A binder for this site on a thioredoxin family protein from Bacillaceae faced a chemical problem: acidic and basic side chains lay close together, mixed with histidines, a few hydrophobic groups and loop backbone. Any polar group buried there would give up its water and need a new partner.

The target sequence was: MIIKVLGDDMRQCHHLEENINAAVEQAGVAAVVERLNEEEDILKYEVKSTPAVVIDDQVVSSGKLLTVKELKDLF

The starting antibody Fv was: VH: EVQLVESGGGLVQPGGSLRLSCAASGYSIRLTNTHWVRQAPGKGLEWVARVSNGDDGESYNQKFKGRFTLSVDNSKNTAYLQMNSLRAEDTAVYYCARDSFDWWGQGTLVTVSS VL: DIQMTQSPSSLSASVGDRVTITCRSSQSVDDEDGYAFLHWYQQKPGKAPKLLIYTASKLDSGVPSRFSGSGSGTDFTLTISSLQPEDFATYFCSQDLTVPPTFGQGTKVEIK

Predicted starting complex, target first:
């Protein structure tokens, strides 16, 4: 499973990455977590707002700081 | 480097209108939230509104009863606050701020007085 | 709306003093994961607020280590371990767990 965090280097994105790492560990899934911070890369996913979460090339959240529970529910 | 610059403040009579601008550089306003926060002279900070292109679009402090309207011009990397039916109590410095309030502009003064 | 109350409203201190400012929210500003959506700002006269501390205790980039934050739930503290001349300012707490985001009324730290 490849999880991408889309967003600039801002504290909401850092917080979201921490929640993703916790959710991955608690769910016991094998995942690679990547950050995309360049506008041209982000816009390829057609998101309207950041931070955004992409799981296996599918946008699962946009403009929201997901909790650990919410992230586990998306796995 | 991230920078936000507010403009458009000035003296206006009660009942008047004013449009504030928030020009951003060093990041894309298209993909972020932009907030407006005001500070009356000698007072604390009061959140006015937030705009984004995302699903939750625009959000306003109910205190302003629909008198204020936000918009974004992505081609100019600029957010706007349209203020209508202005009152003396709207006199304040108006700041724009990026996401989570991590970057703020210098503010622009709005004075509502006869 | 979550009301934010700071104490004291003002204080006078000397360079080198330890300063403690408290912030209390009318309800918890922690999310379900225990992250506090409580932030601290410094504001100098005629200037915009500047972020100091986010998530109760994390220093923003470039903020001196003499600043520290602590607390959870409804009770939070900003501490300046050894006050410097550039630290004379007004300090605000804020929460952004809920809409509308709200700010404390501020604590003015003045030179004695």
């Amino acid at each position: 499973m490849i999880i991408k965090v889309l967003g600039d280097d801002m504290r909401q994105c850092h917080h979201l990455e921490e929640n993703i790492n916790a959710a991955v560990e608690q769910a016991g899934v094998a995942a690679v977590v990547e950050r995309l911070n360049e506008e041209e890369d982000i816009l390829k996913y057609e998101v309207k707002s950041t931070p955004a979460v992409v799981i296996d090339d599918q946008v699962v959240s946009s403009g929201k700081l997901l909790t650990v529970k919410e992230l586990k529910d998306l796995f | 480097e991230v920078q936000l610059v507010e403009s458009g403040g000035g003296l206006v009579q009660p009942g008047g209108s004013l449009r504030l601008s928030c020009a951003a550089s060093g990041y894309s306003i298209r993909l972020t939230n932009t907030h407006w926060v005001r500070q009356a002279p000698g007072k604390g900070l009061e959140w006015v509104a937030r705009v984004s292109n995302g699903d939750d679009g625009e959000s306003y402090n109910q205190k302003f009863k629909g008198r204020f309207t936000l918009s974004v011009d992505n081609s100019k990397n600029t957010a706007y606050l349209q203020m209508n039916s202005l009152r003396a109590e709207d006199t304040a410095v108006y700041y724009c701020a990026r996401d989570s309030f991590d970057w703020w502009g210098q503010g622009t003064l709005v004075t509502v007085s006869s | 709306d979550i009301q934010m109350t700071q104490s004291p409203s003002s204080l006078s201190a000397s360079v080198g003093d330890r300063v403690t400012i408290t912030c209390r929210s009318s309800q918890s500003v922690d999310d379900e994961d225990g992250y506090a959506f409580l932030h601290w700002y410094q504001q100098k006269p005629g200037k915009a607020p500047k972020l100091l501390i986010y998530t109760a205790s994390k220093l923003d980039s470039g903020v001196p280590s003499r600043f520290s934050g602590s607390g959870s739930g409804t009770d939070f503290t900003l501490t300046i371990s050894s006050l410097q001349p550039e630290d004379f300012a007004t300090y605000f707490c804020s929460q952004d767990l809920t809409v509308p985001p709200t700010f404390g009324q501020g604590t003015k730290v003045e030179i004695k």

All structures and binding outcomes here were computational estimates, and none was measured. Numbering runs sequentially along each chain. Binder residues carry VH or VL, and the others belong to the target.

In the starting model, CDR-H1 lay against E39, I42, L43 and T50, while CDR-L1 followed the helix bearing H15 and E18. Both chains met R11. Each trial was compared with the parent, the best design up to that point.

The first trial changed D to L at position 33 of VL, in CDR-L1, and ranked worse. The aspartate had hydrogen-bonded to the V68 backbone. Leucine rested against N19, A22 and V68 but could not make that bond, and VL E32 lost T67. Extra hydrophobic contact apparently did not repay the polar losses.

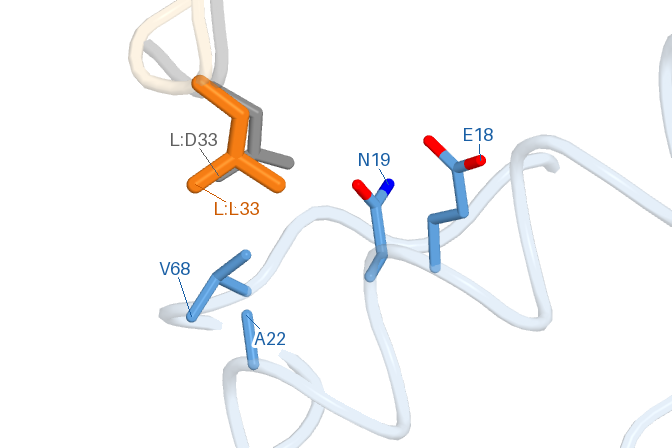
D to L at VL position 33 near E18, N19, A22 and V68, with the old binder laid onto the new pose, the old side chain gray, the new one orange and target residues blue. Here and below, any dashes link polar atoms that lie close in one sampled model; the text counts only contacts that most of the models share.

Changing N to Y at position 53 of VH left the ranking about the same. This CDR-H2 asparagine only grazed K48, and the larger tyrosine found no steady partner, so little was exchanged.

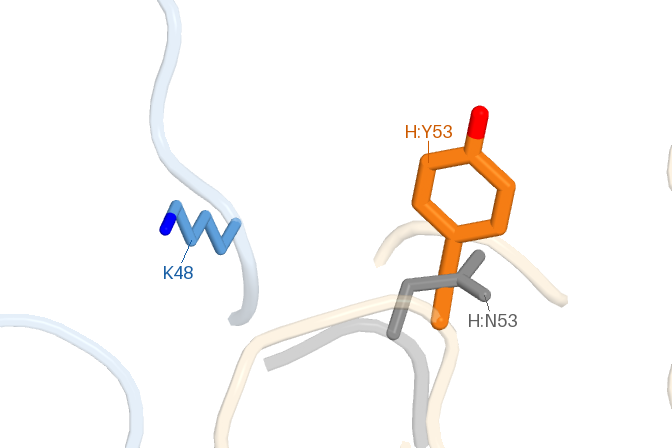
N to Y at VH position 53, with K48.

The next trial paired S to T at position 28 with F to G at position 101, both in VH, and ranked better. In CDR-H1, threonine kept serine's hydrogen bond to E39 and added one through its backbone. In CDR-H3, phenylalanine had only brushed R11, and glycine made no lasting contact. VH R30 and VH D55 also gained bonds to the backbone of V47 and S62, respectively. Neither change could be credited alone, and both entered the parent.

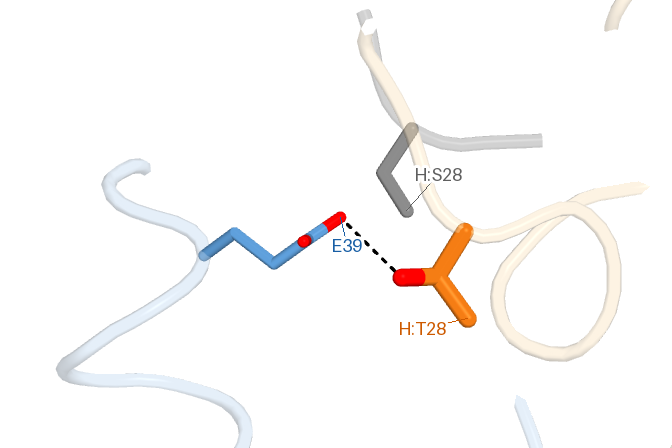
S to T at VH position 28, with E39.

With K to N at position 58 of VL, in CDR-L2, the ranking hardly moved. Lysine lay against H14 in this parent and asparagine scarcely reached it, suggesting that this contact mattered little.

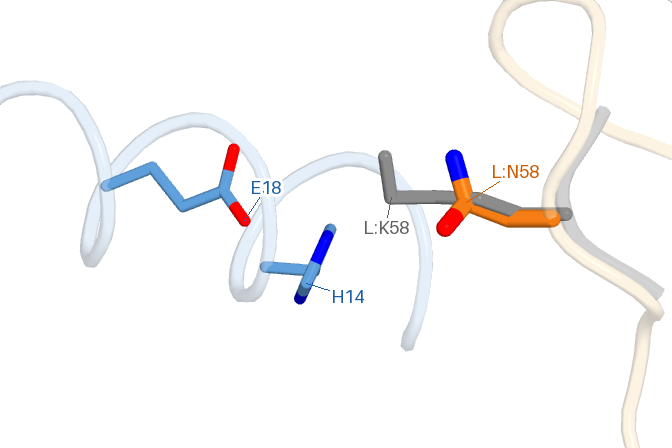
K to N at VL position 58, with H14 and E18.

Tighter binding was predicted for F to M at position 37 of VL, in CDR-L1. Both side chains packed against H15, but now VL D31 also hydrogen-bonded to H15, and VH R30 to the K48 backbone. Replacing the rigid ring with an aliphatic chain may have let the neighbors settle. Methionine was carried forward.

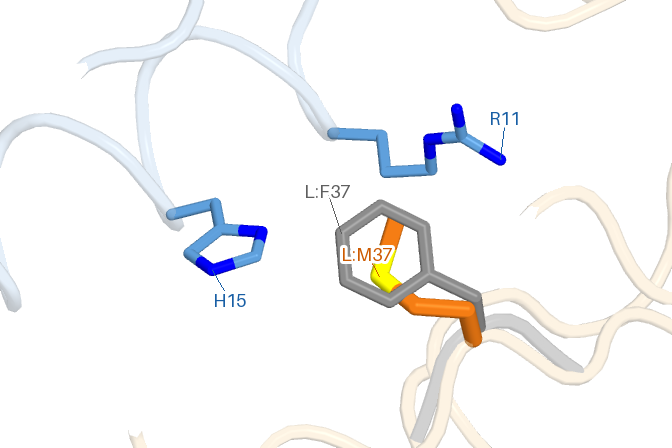
F to M at VL position 37, with R11 and H15.

K to R at position 58 of VL made no appreciable difference. Lysine formed a salt bridge with E18 in the new parent, and arginine simply offered the same charge to the same partner.

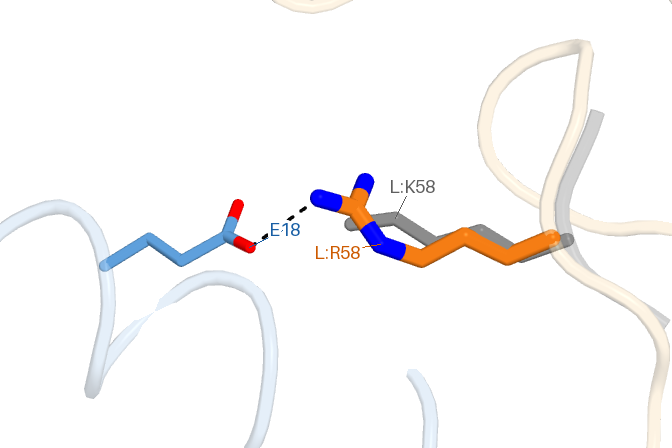
K to R at VL position 58, with E18.

A trial of Y to H at position 35 of VL, again in CDR-L1, ranked better. Histidine preserved tyrosine's packing on H15 and E18 and its hydrogen bond to E18, and added a bond to N19. VL D33 also settled against N19 and T67. A compact ring with two nitrogens seemed well suited to this polar helix face, and it joined the parent.

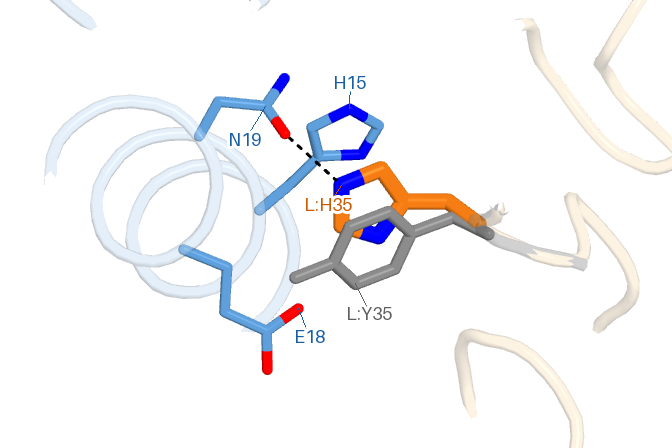
Y to H at VL position 35, with H15, E18 and N19.

The design with H to Q at position 39 of VL ranked level with the parent. At this end of CDR-L1, glutamine both hydrogen-bonded to R11 and lay against it, as histidine had. An amide could apparently stand in for the ring.

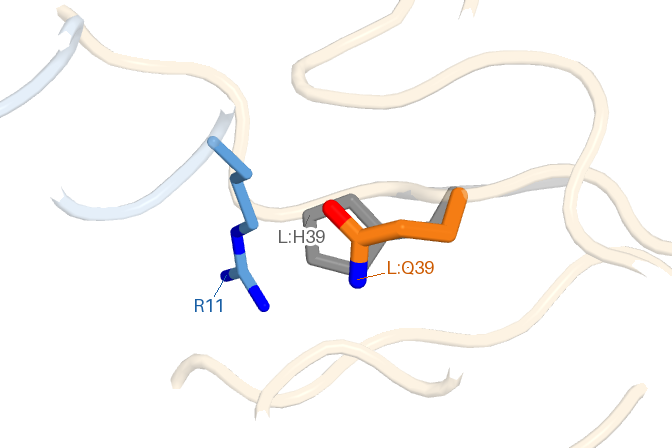
H to Q at VL position 39, with R11.

Reversing a CDR-H3 charge, D to R at position 102 of VH, left the ranking essentially unchanged. The aspartate had sat near the like charge of D9, but arginine found no stable contact, and VH D99 now approached D8. One repulsion may have replaced another.

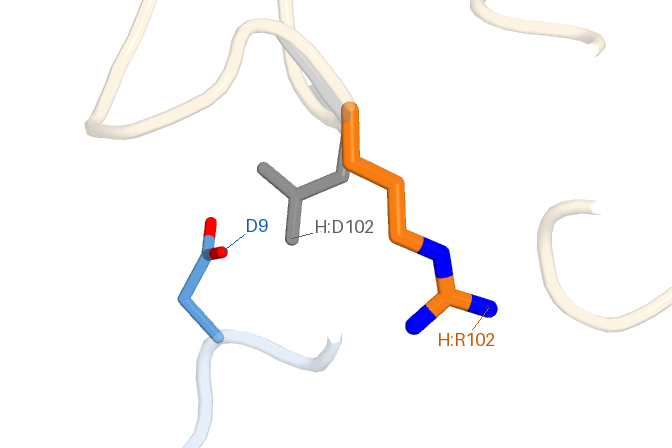
D to R at VH position 102, with D9.

M to L at position 37 of VL was also about neutral. Leucine only skimmed R11 and H15, where methionine had packed on H15. The earlier gain therefore perhaps owed more to removing phenylalanine than to methionine's own contact.

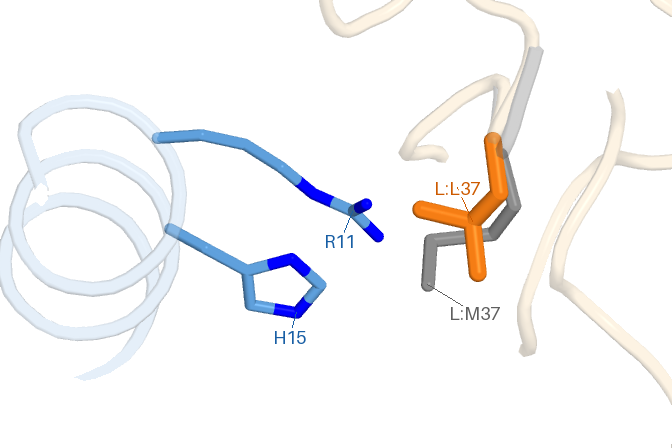
M to L at VL position 37, with R11 and H15.

For H to S at position 35 of VL, the prediction was weaker binding. Serine touched and hydrogen-bonded to H15 but lost histidine's bonds to E18 and N19, and VL D33 let go of N19 and T67. Polarity alone seemed insufficient without the reach to span these helix residues.

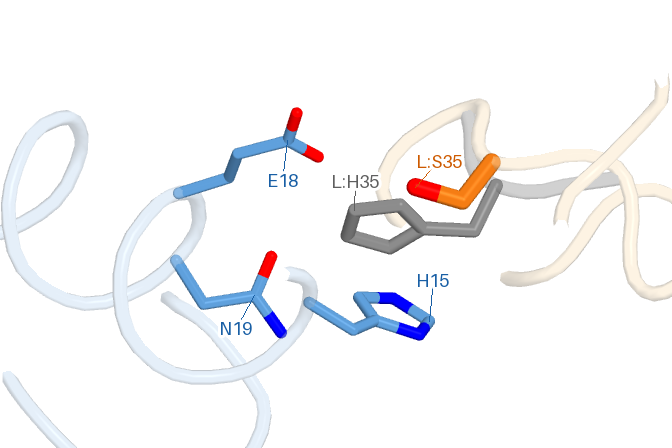
H to S at VL position 35, with H15, E18 and N19.

Changing L to Y at position 31 of VH ranked worse. This CDR-H1 leucine had nestled among E39, I42, L43 and T50. Tyrosine kept the backbone bonds to S49 and T50 but packed only against L43 and V47, while VH T28 and VH R30 lost hydrogen bonds. The long ring probably fitted poorly and disturbed the loop.

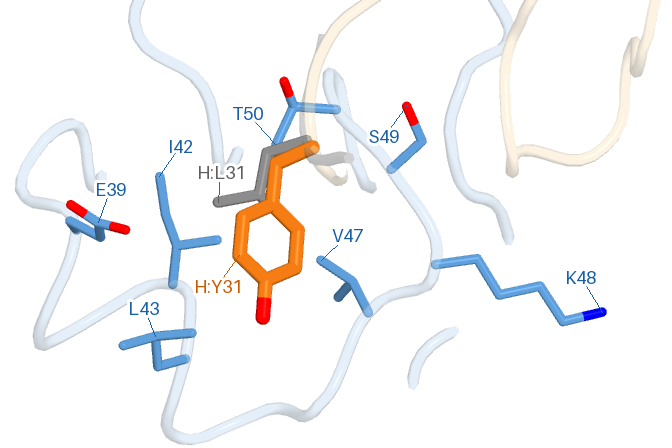
L to Y at VH position 31, with E39, I42, L43 and V47 through T50.

Together, D to E at position 99 and D to L at position 102 of VH were predicted to bind more weakly. Both CDR-H3 aspartates had been near D9, with VH D99 packed against D9 and Q12. Glutamate instead hydrogen-bonded to R11 and Q12, and leucine leaned on R11. VH S100 lost a backbone bond to D9, and VH L31 lost I42, though new bonds to D8 and D9 appeared. These mixed contacts did not clearly explain the decline.

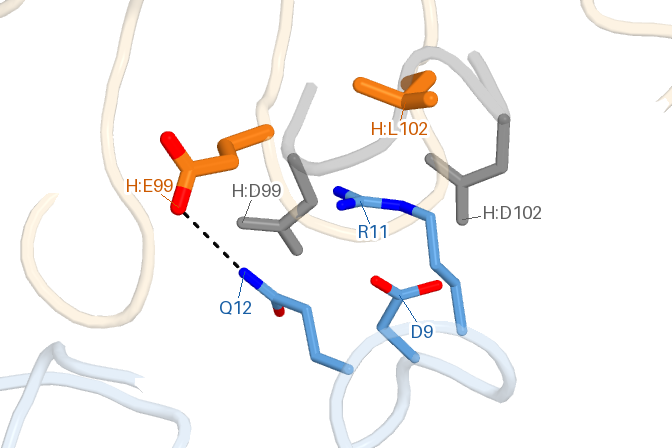
D to E at VH position 99 and D to L at VH position 102, with D9, R11 and Q12.

N to I at position 33 of VH, in CDR-H1, ranked much like the parent. Isoleucine could not replace asparagine's hydrogen bond to Q12 and made only glancing contact, and VH R30 lost bonds to K48 and S49. These particular bonds appeared dispensable.

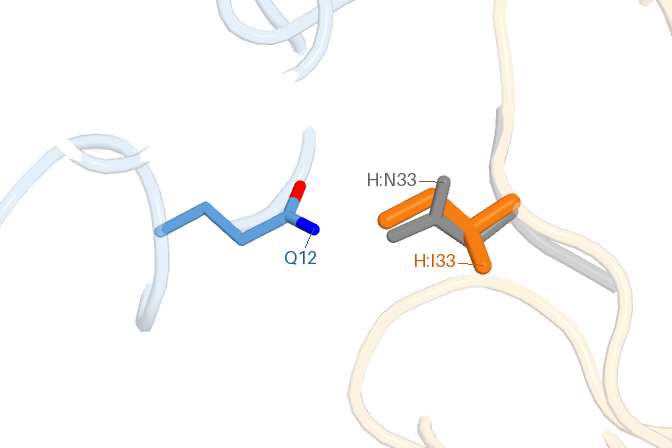
N to I at VH position 33, with Q12.

Combining Y to D at position 27 with L to D at position 31 of VH ranked far worse. The CDR-H1 tyrosine had hardly touched E39, whereas the leucine had covered the patch around I42 and L43. The variant could not be placed with confidence, so its contacts were unknown. Carboxylates would plausibly be unwelcome beside E39 and hydrophobic side chains, but the two changes could not be separated.

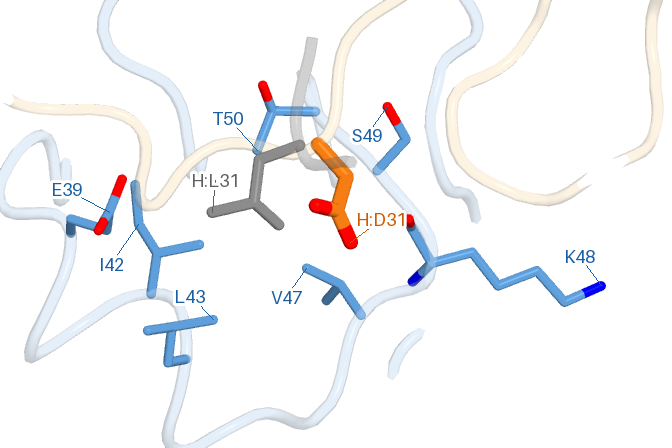
L to D at VH position 31, with the variant laid onto the earlier design's pose near E39, I42, L43 and V47 through T50.

Y to Q at position 54 and K to V at position 58 of VL together ranked worse. The framework tyrosine had packed against M10 and R11; glutamine stayed on R11 and bonded to its backbone, but lost M10. Valine gave up lysine's contact with H14 and salt bridge to E18. Asparagine had been tolerated at position 58 in an earlier parent, which hinted at the tyrosine's importance without isolating it.

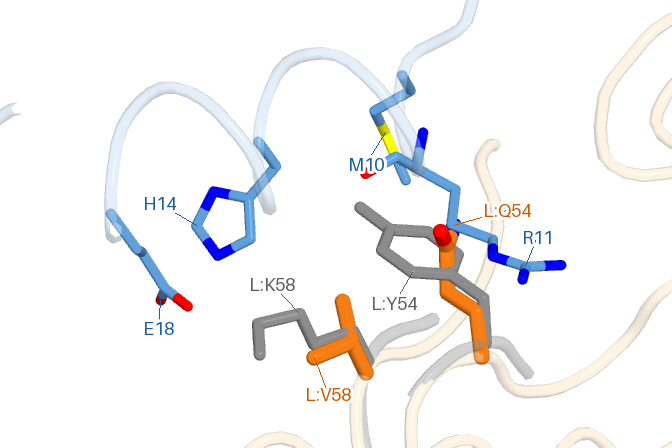
Y to Q at VL position 54 and K to V at VL position 58, with M10, R11, H14 and E18.

The variant with D to M at position 96 of VL, in CDR-L3, was predicted to bind more weakly. Aspartate's salt bridge to R11 disappeared, and methionine made no sustained contact. R11 paired instead with VH D102 and VL D60, while CDR-H1 lost contacts. The location of the negative charge seemed to matter, since those substitutes did not compensate.

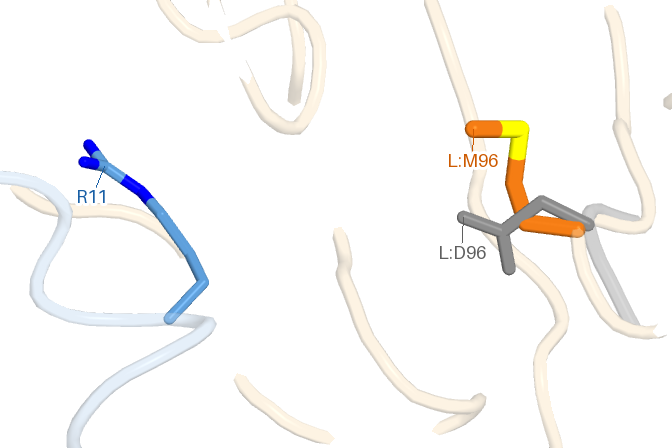
D to M at VL position 96, with R11.

The best design overall carried VH T28, VH G101, VL H35 and VL M37. It ranked far better than the start, with a confidently modelled interface.

Its sequence was: VH: EVQLVESGGGLVQPGGSLRLSCAASGYTIRLTNTHWVRQAPGKGLEWVARVSNGDDGESYNQKFKGRFTLSVDNSKNTAYLQMNSLRAEDTAVYYCARDSGDWWGQGTLVTVSS VL: DIQMTQSPSSLSASVGDRVTITCRSSQSVDDEDGHAMLHWYQQKPGKAPKLLIYTASKLDSGVPSRFSGSGSGTDFTLTISSLQPEDFATYFCSQDLTVPPTFGQGTKVEIK

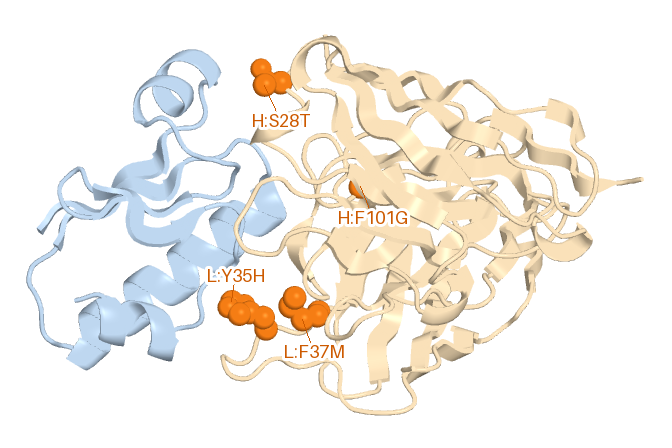
The whole final complex, with the target pale blue, the binder pale orange and the side chains that differ from the start as orange spheres.

For this target, the predictions favored a branched hydrophobic side chain at VH 31 against I42 and L43, with backbone bonds to S49 and T50, and a carboxylate at VL 96 facing R11. Along the helix, they favored histidine at VL 35 to bridge E18 and N19, methionine or leucine at VL 37, and aspartate at VL 33 to meet the V68 backbone. VH T28 and VH G101 were favored as a pair, and VL Y54 was probably worth keeping against M10. VH 33, 53 and 102 and VL 39 and 58 tolerated the single changes tried. The predictions argued against a bulky ring at VH 31, acids placed together at VH 27 and 31, a short side chain at VL 35, and hydrophobic replacements for the aspartates at VL 33 and 96.